# Fitting a minibinder to a trypsin-like peptidase domain

How do you hold on to a surface where oily side chains lie among polar groups? Covering the oily parts releases water, but each polar group buried along the way needs a new partner. That is the problem posed by our site, on a trypsin-like peptidase domain-containing protein from Eubacteriales.

Here is the target: MAIALPIAVDEKLVGTCFIASHHKNRIIFLSTLHHLGYGLNFKVCIPPHGGDISIPQQYPLNSCNVMEVDLIYSDPINDIAVLISKNEEQSTLCRPFLKKASDINIGDDLLMVGYPYVGLNSLLETAEKTHISALGQRLFMGNIKIEEFVISHQTYSGSSGSPVIRVSDGVICGMVRGCLALPEAISIGNMPLGTDSNITFVINSAIFEEVINQAIGGLDRC

And here is our starting binder, 66 residues long: QNIPEYVFDLVLRFLEESAERDPGALTPTTTRDFNALFNVGLDAVQRGLSDDEVFDELDAEADRLQ

Every structure and binding outcome you will meet is a computational estimate, and none has been measured. At each step, a script edits the best design so far, which we call the parent.

## 1. p.Phe34Arg

We begin in the binder's second helix, where Phe34 rests against target Pro76, Ile77, Phe140 and Met141. With arginine there, predicted binding is far weaker, and no reliable complex emerges. A charge is probably hard to accommodate among such nonpolar neighbors.

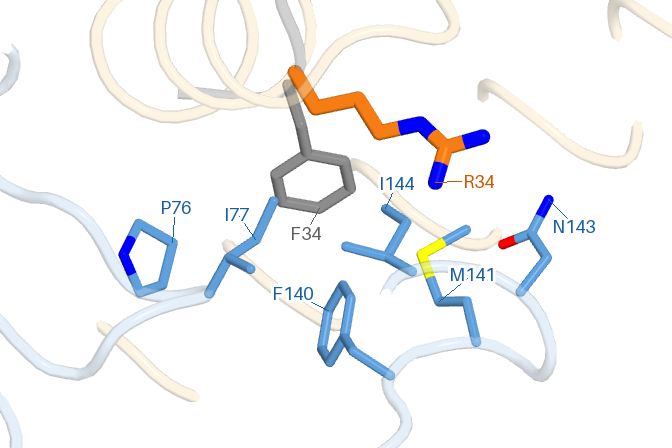
Binder p.Phe34Arg by target Pro76, Ile77, Phe140 and Met141, with the old side chain gray, the new one orange and target residues blue. Each close-up shows one of several predicted models, with close polar atoms joined by dashes; the discussion ignores those that don't recur across predictions.

## 2. p.Asn35Asp + p.Asn39Asp + p.Leu42Met

Binder Asn35 hydrogen-bonds to target Asp75. Binder Asn39 lies against target Tyr73 and Ser74, hydrogen-bonding to the latter's backbone, while binder Leu42 just brushes that serine.

The result is a large predicted loss, with no dependable placement. Both aspartates give up a hydrogen-bond donor and bring negative charge near target Asp75, a plausible cause, though we cannot apportion blame.

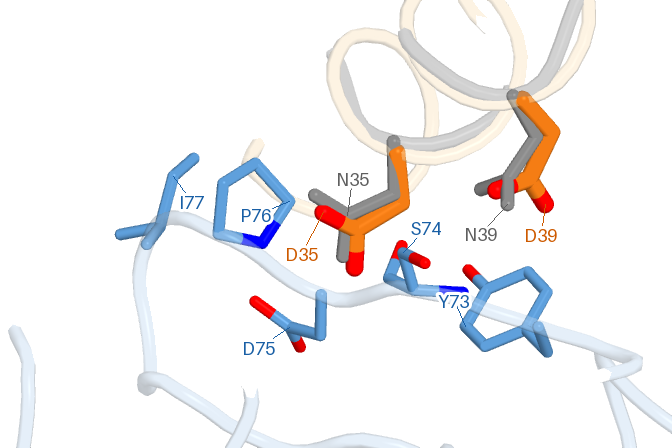
Binder p.Asn35Asp + p.Asn39Asp, overlaid on the parent's pose, near target Tyr73, Ser74 and Asp75.

## 3. p.Asn39Leu

Now binder Asn39 changes alone, opposite target Tyr73 and Ser74. This is expected to hurt badly, and the binding position becomes uncertain. Leucine is similar in size, but its side chain cannot hydrogen-bond, so the target backbone may be left without a partner.

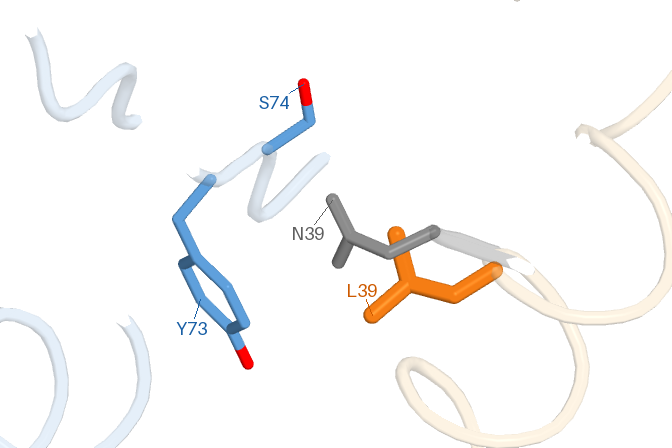
Binder p.Asn39Leu beside target Tyr73 and Ser74.

## 4. p.Thr29Val + p.Phe34Leu

Thr29, in a binder loop, grazes target Asn143 and Ile144. Binder Phe34 covers the patch around target Ile77 and Phe140.

Predicted binding drops sharply, leaving no trustworthy pose. Leucine keeps the oily character but may fill the patch less well than a ring. The loop edit could also contribute.

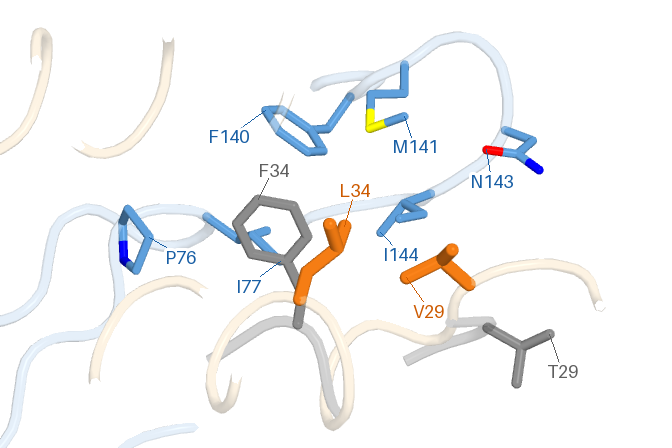
Binder p.Thr29Val + p.Phe34Leu near target Ile77, Phe140, Asn143 and Ile144.

## 5. p.Pro28Met + p.Phe38Ile + p.Arg64Asn

Binder Pro28 skims target Asn143 and Ile144, and binder Phe38 meets target Leu33, Ser74 and Pro76. In the third helix, binder Arg64 sits near a like charge, target Arg221.

Together the edits bring a large predicted loss and no convincing complex. Any relief of repulsion seems outweighed, perhaps by losing the flat ring or the proline's stiffness.

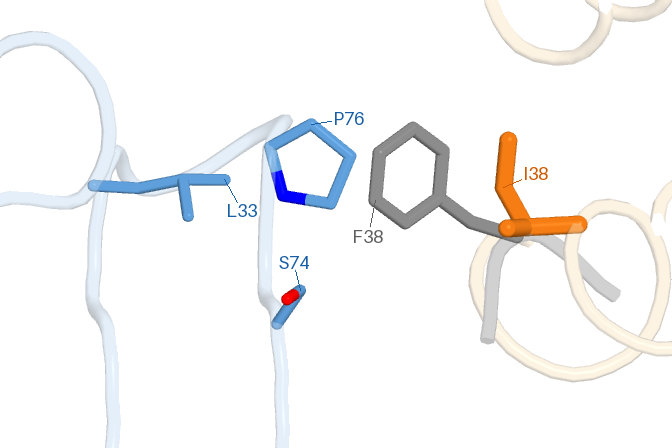
Binder p.Phe38Ile beside target Leu33, Ser74 and Pro76.

## 6. p.Phe38Tyr

Take that same binder ring, against target Leu33, Ser74 and Pro76, and add a hydroxyl. Predicted binding is stronger, and this becomes the parent.

Binder Tyr38 keeps target Ser74 and Pro76 but leaves Leu33. Elsewhere, binder Pro4 reaches the target's own Tyr38, and binder Phe34 slips off target Pro76. No new hydrogen bond appears, so the contacts don't explain the gain.

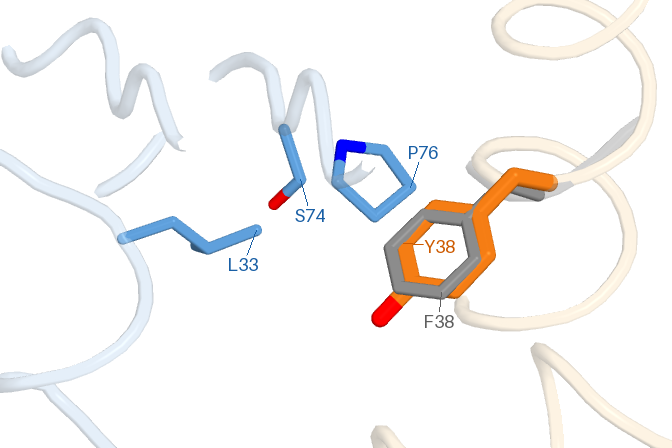
Binder p.Phe38Tyr beside target Leu33, Ser74 and Pro76.

## 7. p.Pro4Met + p.Leu26Phe

Pro4, early in the binder's first helix, leans on target Tyr38. Binder Leu26 is a loop residue with no lasting target contact. The pair gives a predicted gain, and we carry both forward.

Binder Met4 reaches target Leu33, Leu36 and Gly37. Binder Asn2 now touches target Gly37 and hydrogen-bonds to the His34 backbone, while binder Ile3 forms a backbone-to-backbone hydrogen bond with that glycine. Flexible methionine may help seat this whole end, although binder Phe26, still without steady contact, could act indirectly.

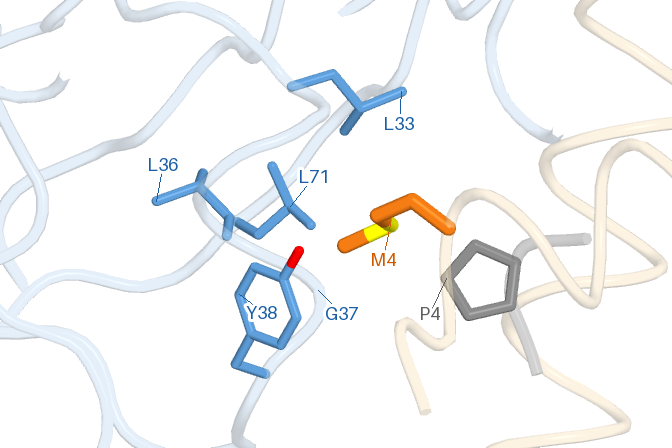
Binder p.Pro4Met near target Leu33, Leu36, Gly37 and Tyr38.

## 8. p.Met4Tyr + p.Phe34Leu

Binder Met4 nestles against target Leu33, Leu36 and Gly37, and binder Phe34 spans target Pro76, Ile77, Phe140 and Met141.

Replacing both is expected to hurt greatly, and the complex cannot be modelled reliably. Leucine at binder position 34 is shared with step 4, which makes it a suspect without isolating it.

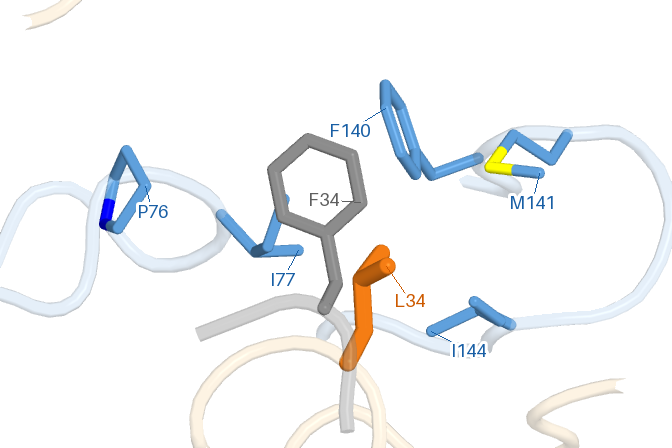
Binder p.Phe34Leu facing target Pro76, Ile77, Phe140 and Met141.

## 9. p.Thr27Val + p.Leu49Ala + p.Asp52Ala

Binder Thr27 lightly touches target Met141, while binder Leu49 and Asp52 make no steady contact. Predicted binding is essentially unchanged, so the parent stays.

The valine makes the same glancing contact, and binder Ile3 loses its packing against target Gly37. The edited positions probably contribute little directly.

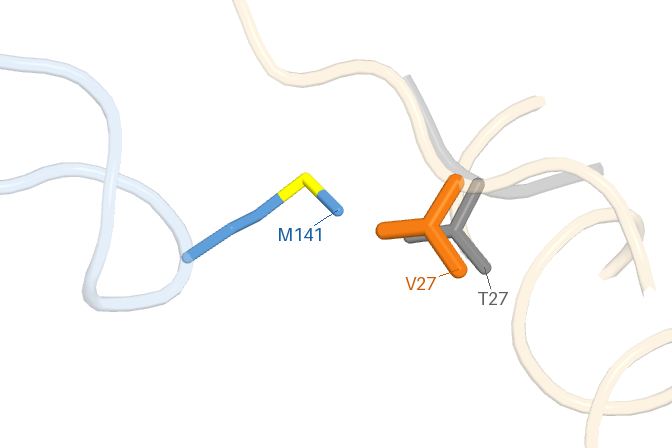
Binder p.Thr27Val near target Met141.

## 10. p.Leu15Val + p.Thr31Gln + p.Phe34Ile

Binder Leu15 grazes target Met141, binder Thr31 rests on target Ile77, and binder Phe34 occupies its nonpolar patch alongside.

We see another large predicted loss, with no credible pose. Isoleucine may lack the ring's reach, and the longer glutamine may crowd its neighbors. We cannot separate the effects.

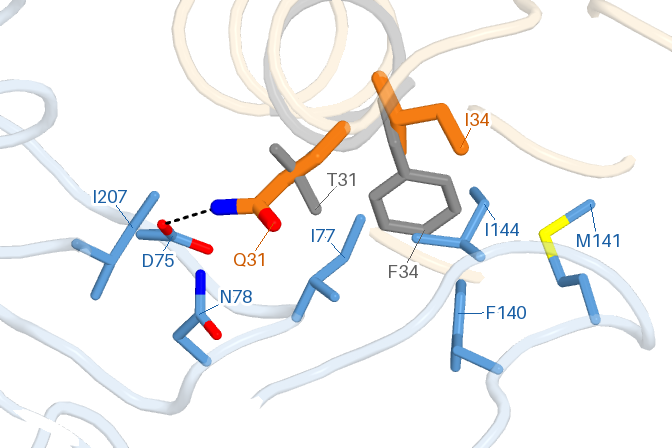
Binder p.Thr31Gln + p.Phe34Ile near target Ile77, Phe140 and Met141.

## 11. p.Ile3Val + p.Asn39Phe

Binder Ile3 holds target Gly37 through packing and a backbone hydrogen bond. Binder Asn39 hydrogen-bonds to the backbone of target Ser74.

Much weaker binding is predicted, and placement is again unreliable. Valine keeps the same backbone groups, whereas phenylalanine removes the amide and adds bulk, making it the likelier cause.

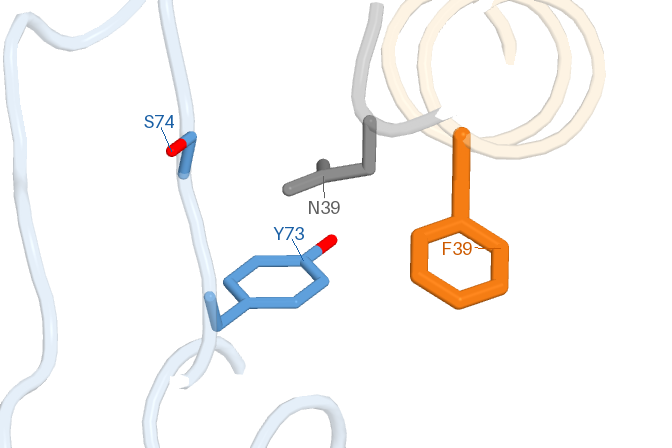
Binder p.Asn39Phe beside target Tyr73 and Ser74.

## 12. p.Gln1His + p.Thr29Asp + p.Asn39Gln

Binder Gln1 brushes target Gly37 and Tyr38, and binder Thr29 brushes target Asn143 and Ile144. Binder Asn39 sits against target Tyr73 and Ser74. The combination is expected to hurt substantially.

Binder Gln39 keeps the hydrogen bond to target Ser74 but loses the close packing, so an amide may also need the right length. Yet binder His1 drifts free, Asp29 puts charge at the rim, and Asn2 loses its hydrogen bonds, so the damage may be shared.

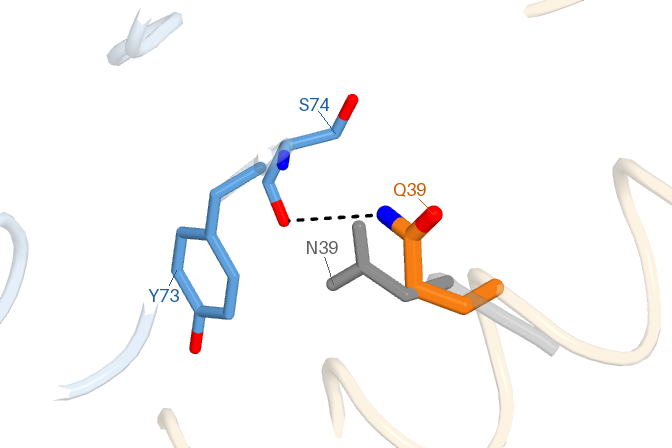
Binder p.Asn39Gln beside target Tyr73 and Ser74.

## 13. p.Asn2Ser + p.Phe8Val

Binder Asn2 hydrogen-bonds to target Tyr38 and the His34 backbone. Binder Phe8 lies against target Pro76 and Phe140. Shrinking both produces a large predicted loss.

Binder Ser2 only grazes target Tyr38, and binder Val8 retains just target Pro76. Binder Ile3 shifts from target Gly37 toward Tyr38. The shorter side chains apparently cannot preserve the parent's fit.

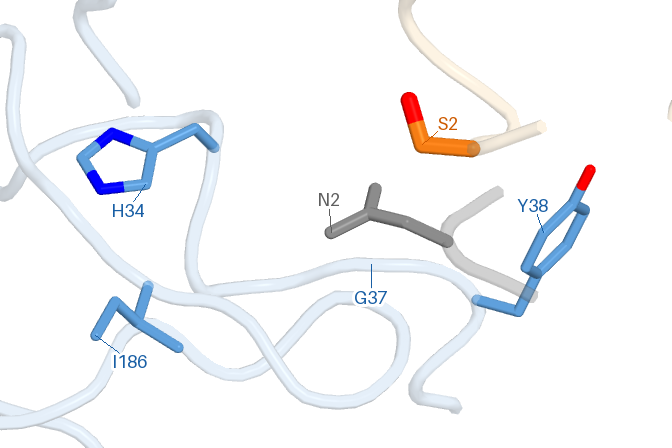
Binder p.Asn2Ser near target His34, Gly37 and Tyr38.

## 14. p.Asn39Asp

This time aspartate arrives alone, replacing the binder amide that meets the backbone of target Ser74. Predicted binding is far weaker, with no settled pose.

The shape is nearly identical, so we infer that chemistry matters: aspartate normally cannot donate a hydrogen bond, and its charge is costly to bury.

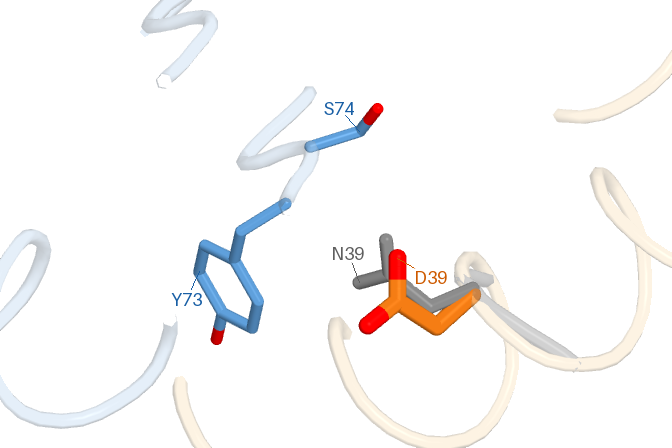
Binder p.Asn39Asp, overlaid on the parent's pose, beside target Tyr73 and Ser74.

## 15. p.Thr27Val + p.Gln46Val + p.Asp52Ala

Binder Thr27 skims target Met141, and binder Asp52 has no steady partner. Gln46, in the binder's second helix, only just reaches target Leu40. These edits are expected to help, and all three enter the parent.

Binder Val46 now sits firmly against target Leu40, although binder Pro28 loses target Met141. The other two edits appeared in neutral step 9, so this nonpolar pairing is the likeliest explanation, though it is never tested alone.

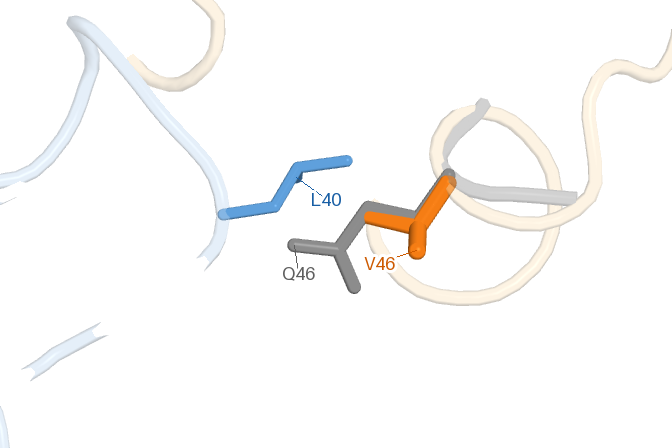
Binder p.Gln46Val beside target Leu40.

## 16. p.Met4Tyr + p.Leu12Glu + p.Thr29Ser

Binder Met4 contacts target Leu33, Leu36 and Gly37. Binder Leu12 grazes target Phe140, and binder Thr29 grazes target Asn143 and Ile144. Here the predicted loss is plain, though less severe than the others.

Binder Tyr4 keeps methionine's partners and adds target Leu71, but binder Asn2 loses its hydrogen bond to target Tyr38. The ring may unsettle this end, or binder Glu12 may be ill suited to its nonpolar neighbor.

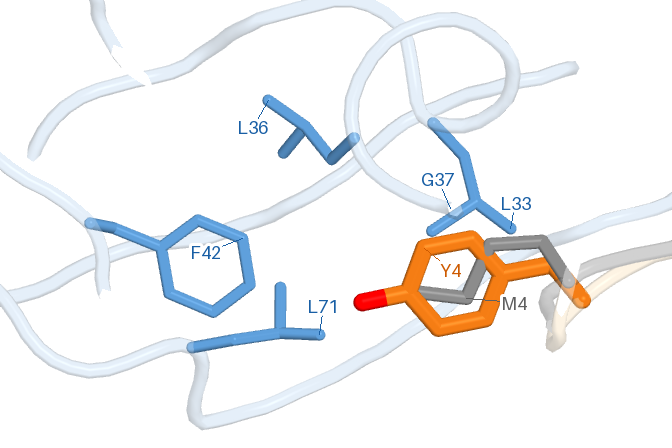
Binder p.Met4Tyr near target Leu33, Leu36, Gly37 and Leu71.

## 17. p.Asn2Ser + p.Phe8Val + p.Leu12Glu

Binder Asn2 bonds to target His34 and Tyr38, while binder Phe8 and, lightly, Leu12 share target Phe140. Predicted binding weakens greatly.

Binder Val8 still reaches target Pro76 and Phe140, and binder Glu12 presses against target Phe140 and Met141. As in step 13, the hydrogen bonds of binder position 2 vanish, along with binder Ile3's bond to target Gly37. That recurring disruption may explain both results.

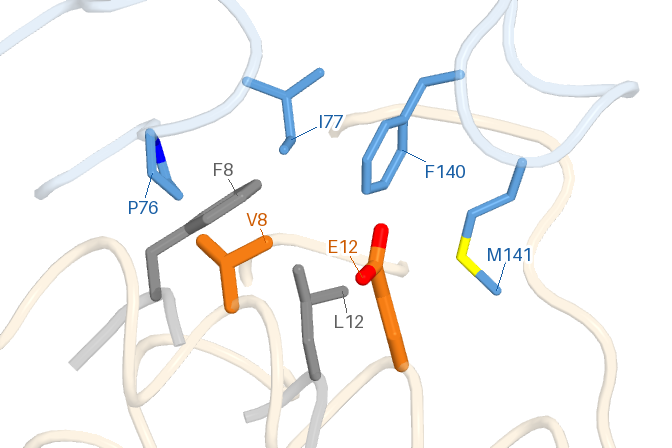
Binder p.Phe8Val + p.Leu12Glu near target Pro76, Phe140 and Met141.

## What this target wants

Our best design comes from step 15 and carries p.Pro4Met + p.Leu26Phe + p.Thr27Val + p.Phe38Tyr + p.Gln46Val + p.Asp52Ala. Its interface is modelled with confidence, and its predicted binding is far stronger than at the start.

Its sequence is: QNIMEYVFDLVLRFLEESAERDPGAFVPTTTRDFNALYNVGLDAVVRGLSDAEVFDELDAEADRLQ

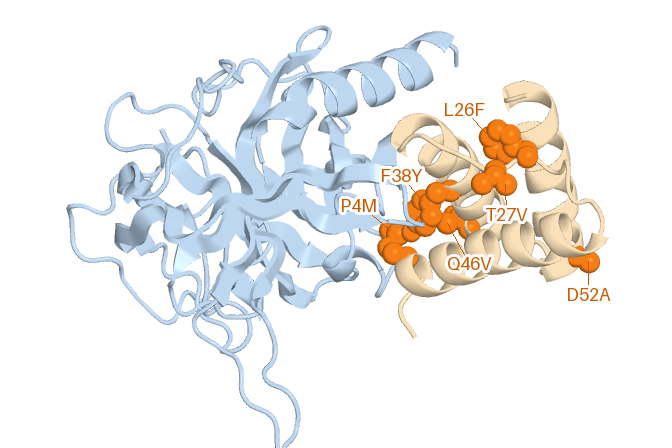
The final complex, with the target pale blue, the binder pale orange and side chains that differ from the start as orange spheres.

So what do the predictions favor? At the center, they favor aromatic rings: binder Phe34 over target Pro76, Ile77, Phe140 and Met141, with binder Phe8 and Tyr38 also meeting Pro76. Beside these, they favor short, neutral amides: binder Asn39 at the target's Ser74 backbone and, on less direct evidence, binder Asn35 at target Asp75.

Toward the edges, the favored designs have binder Asn2 and the Ile3 backbone hydrogen-bonded around target His34, Gly37 and Tyr38. Nonpolar side chains complete the fit, with binder Met4 at target Leu33 and Leu36, and binder Val46 at target Leu40.

The predictions argue against charge at binder positions 34 and 39, and against losing the latter's hydrogen bond. More tentatively, they discourage trading the rings for smaller side chains or shortening binder Asn2.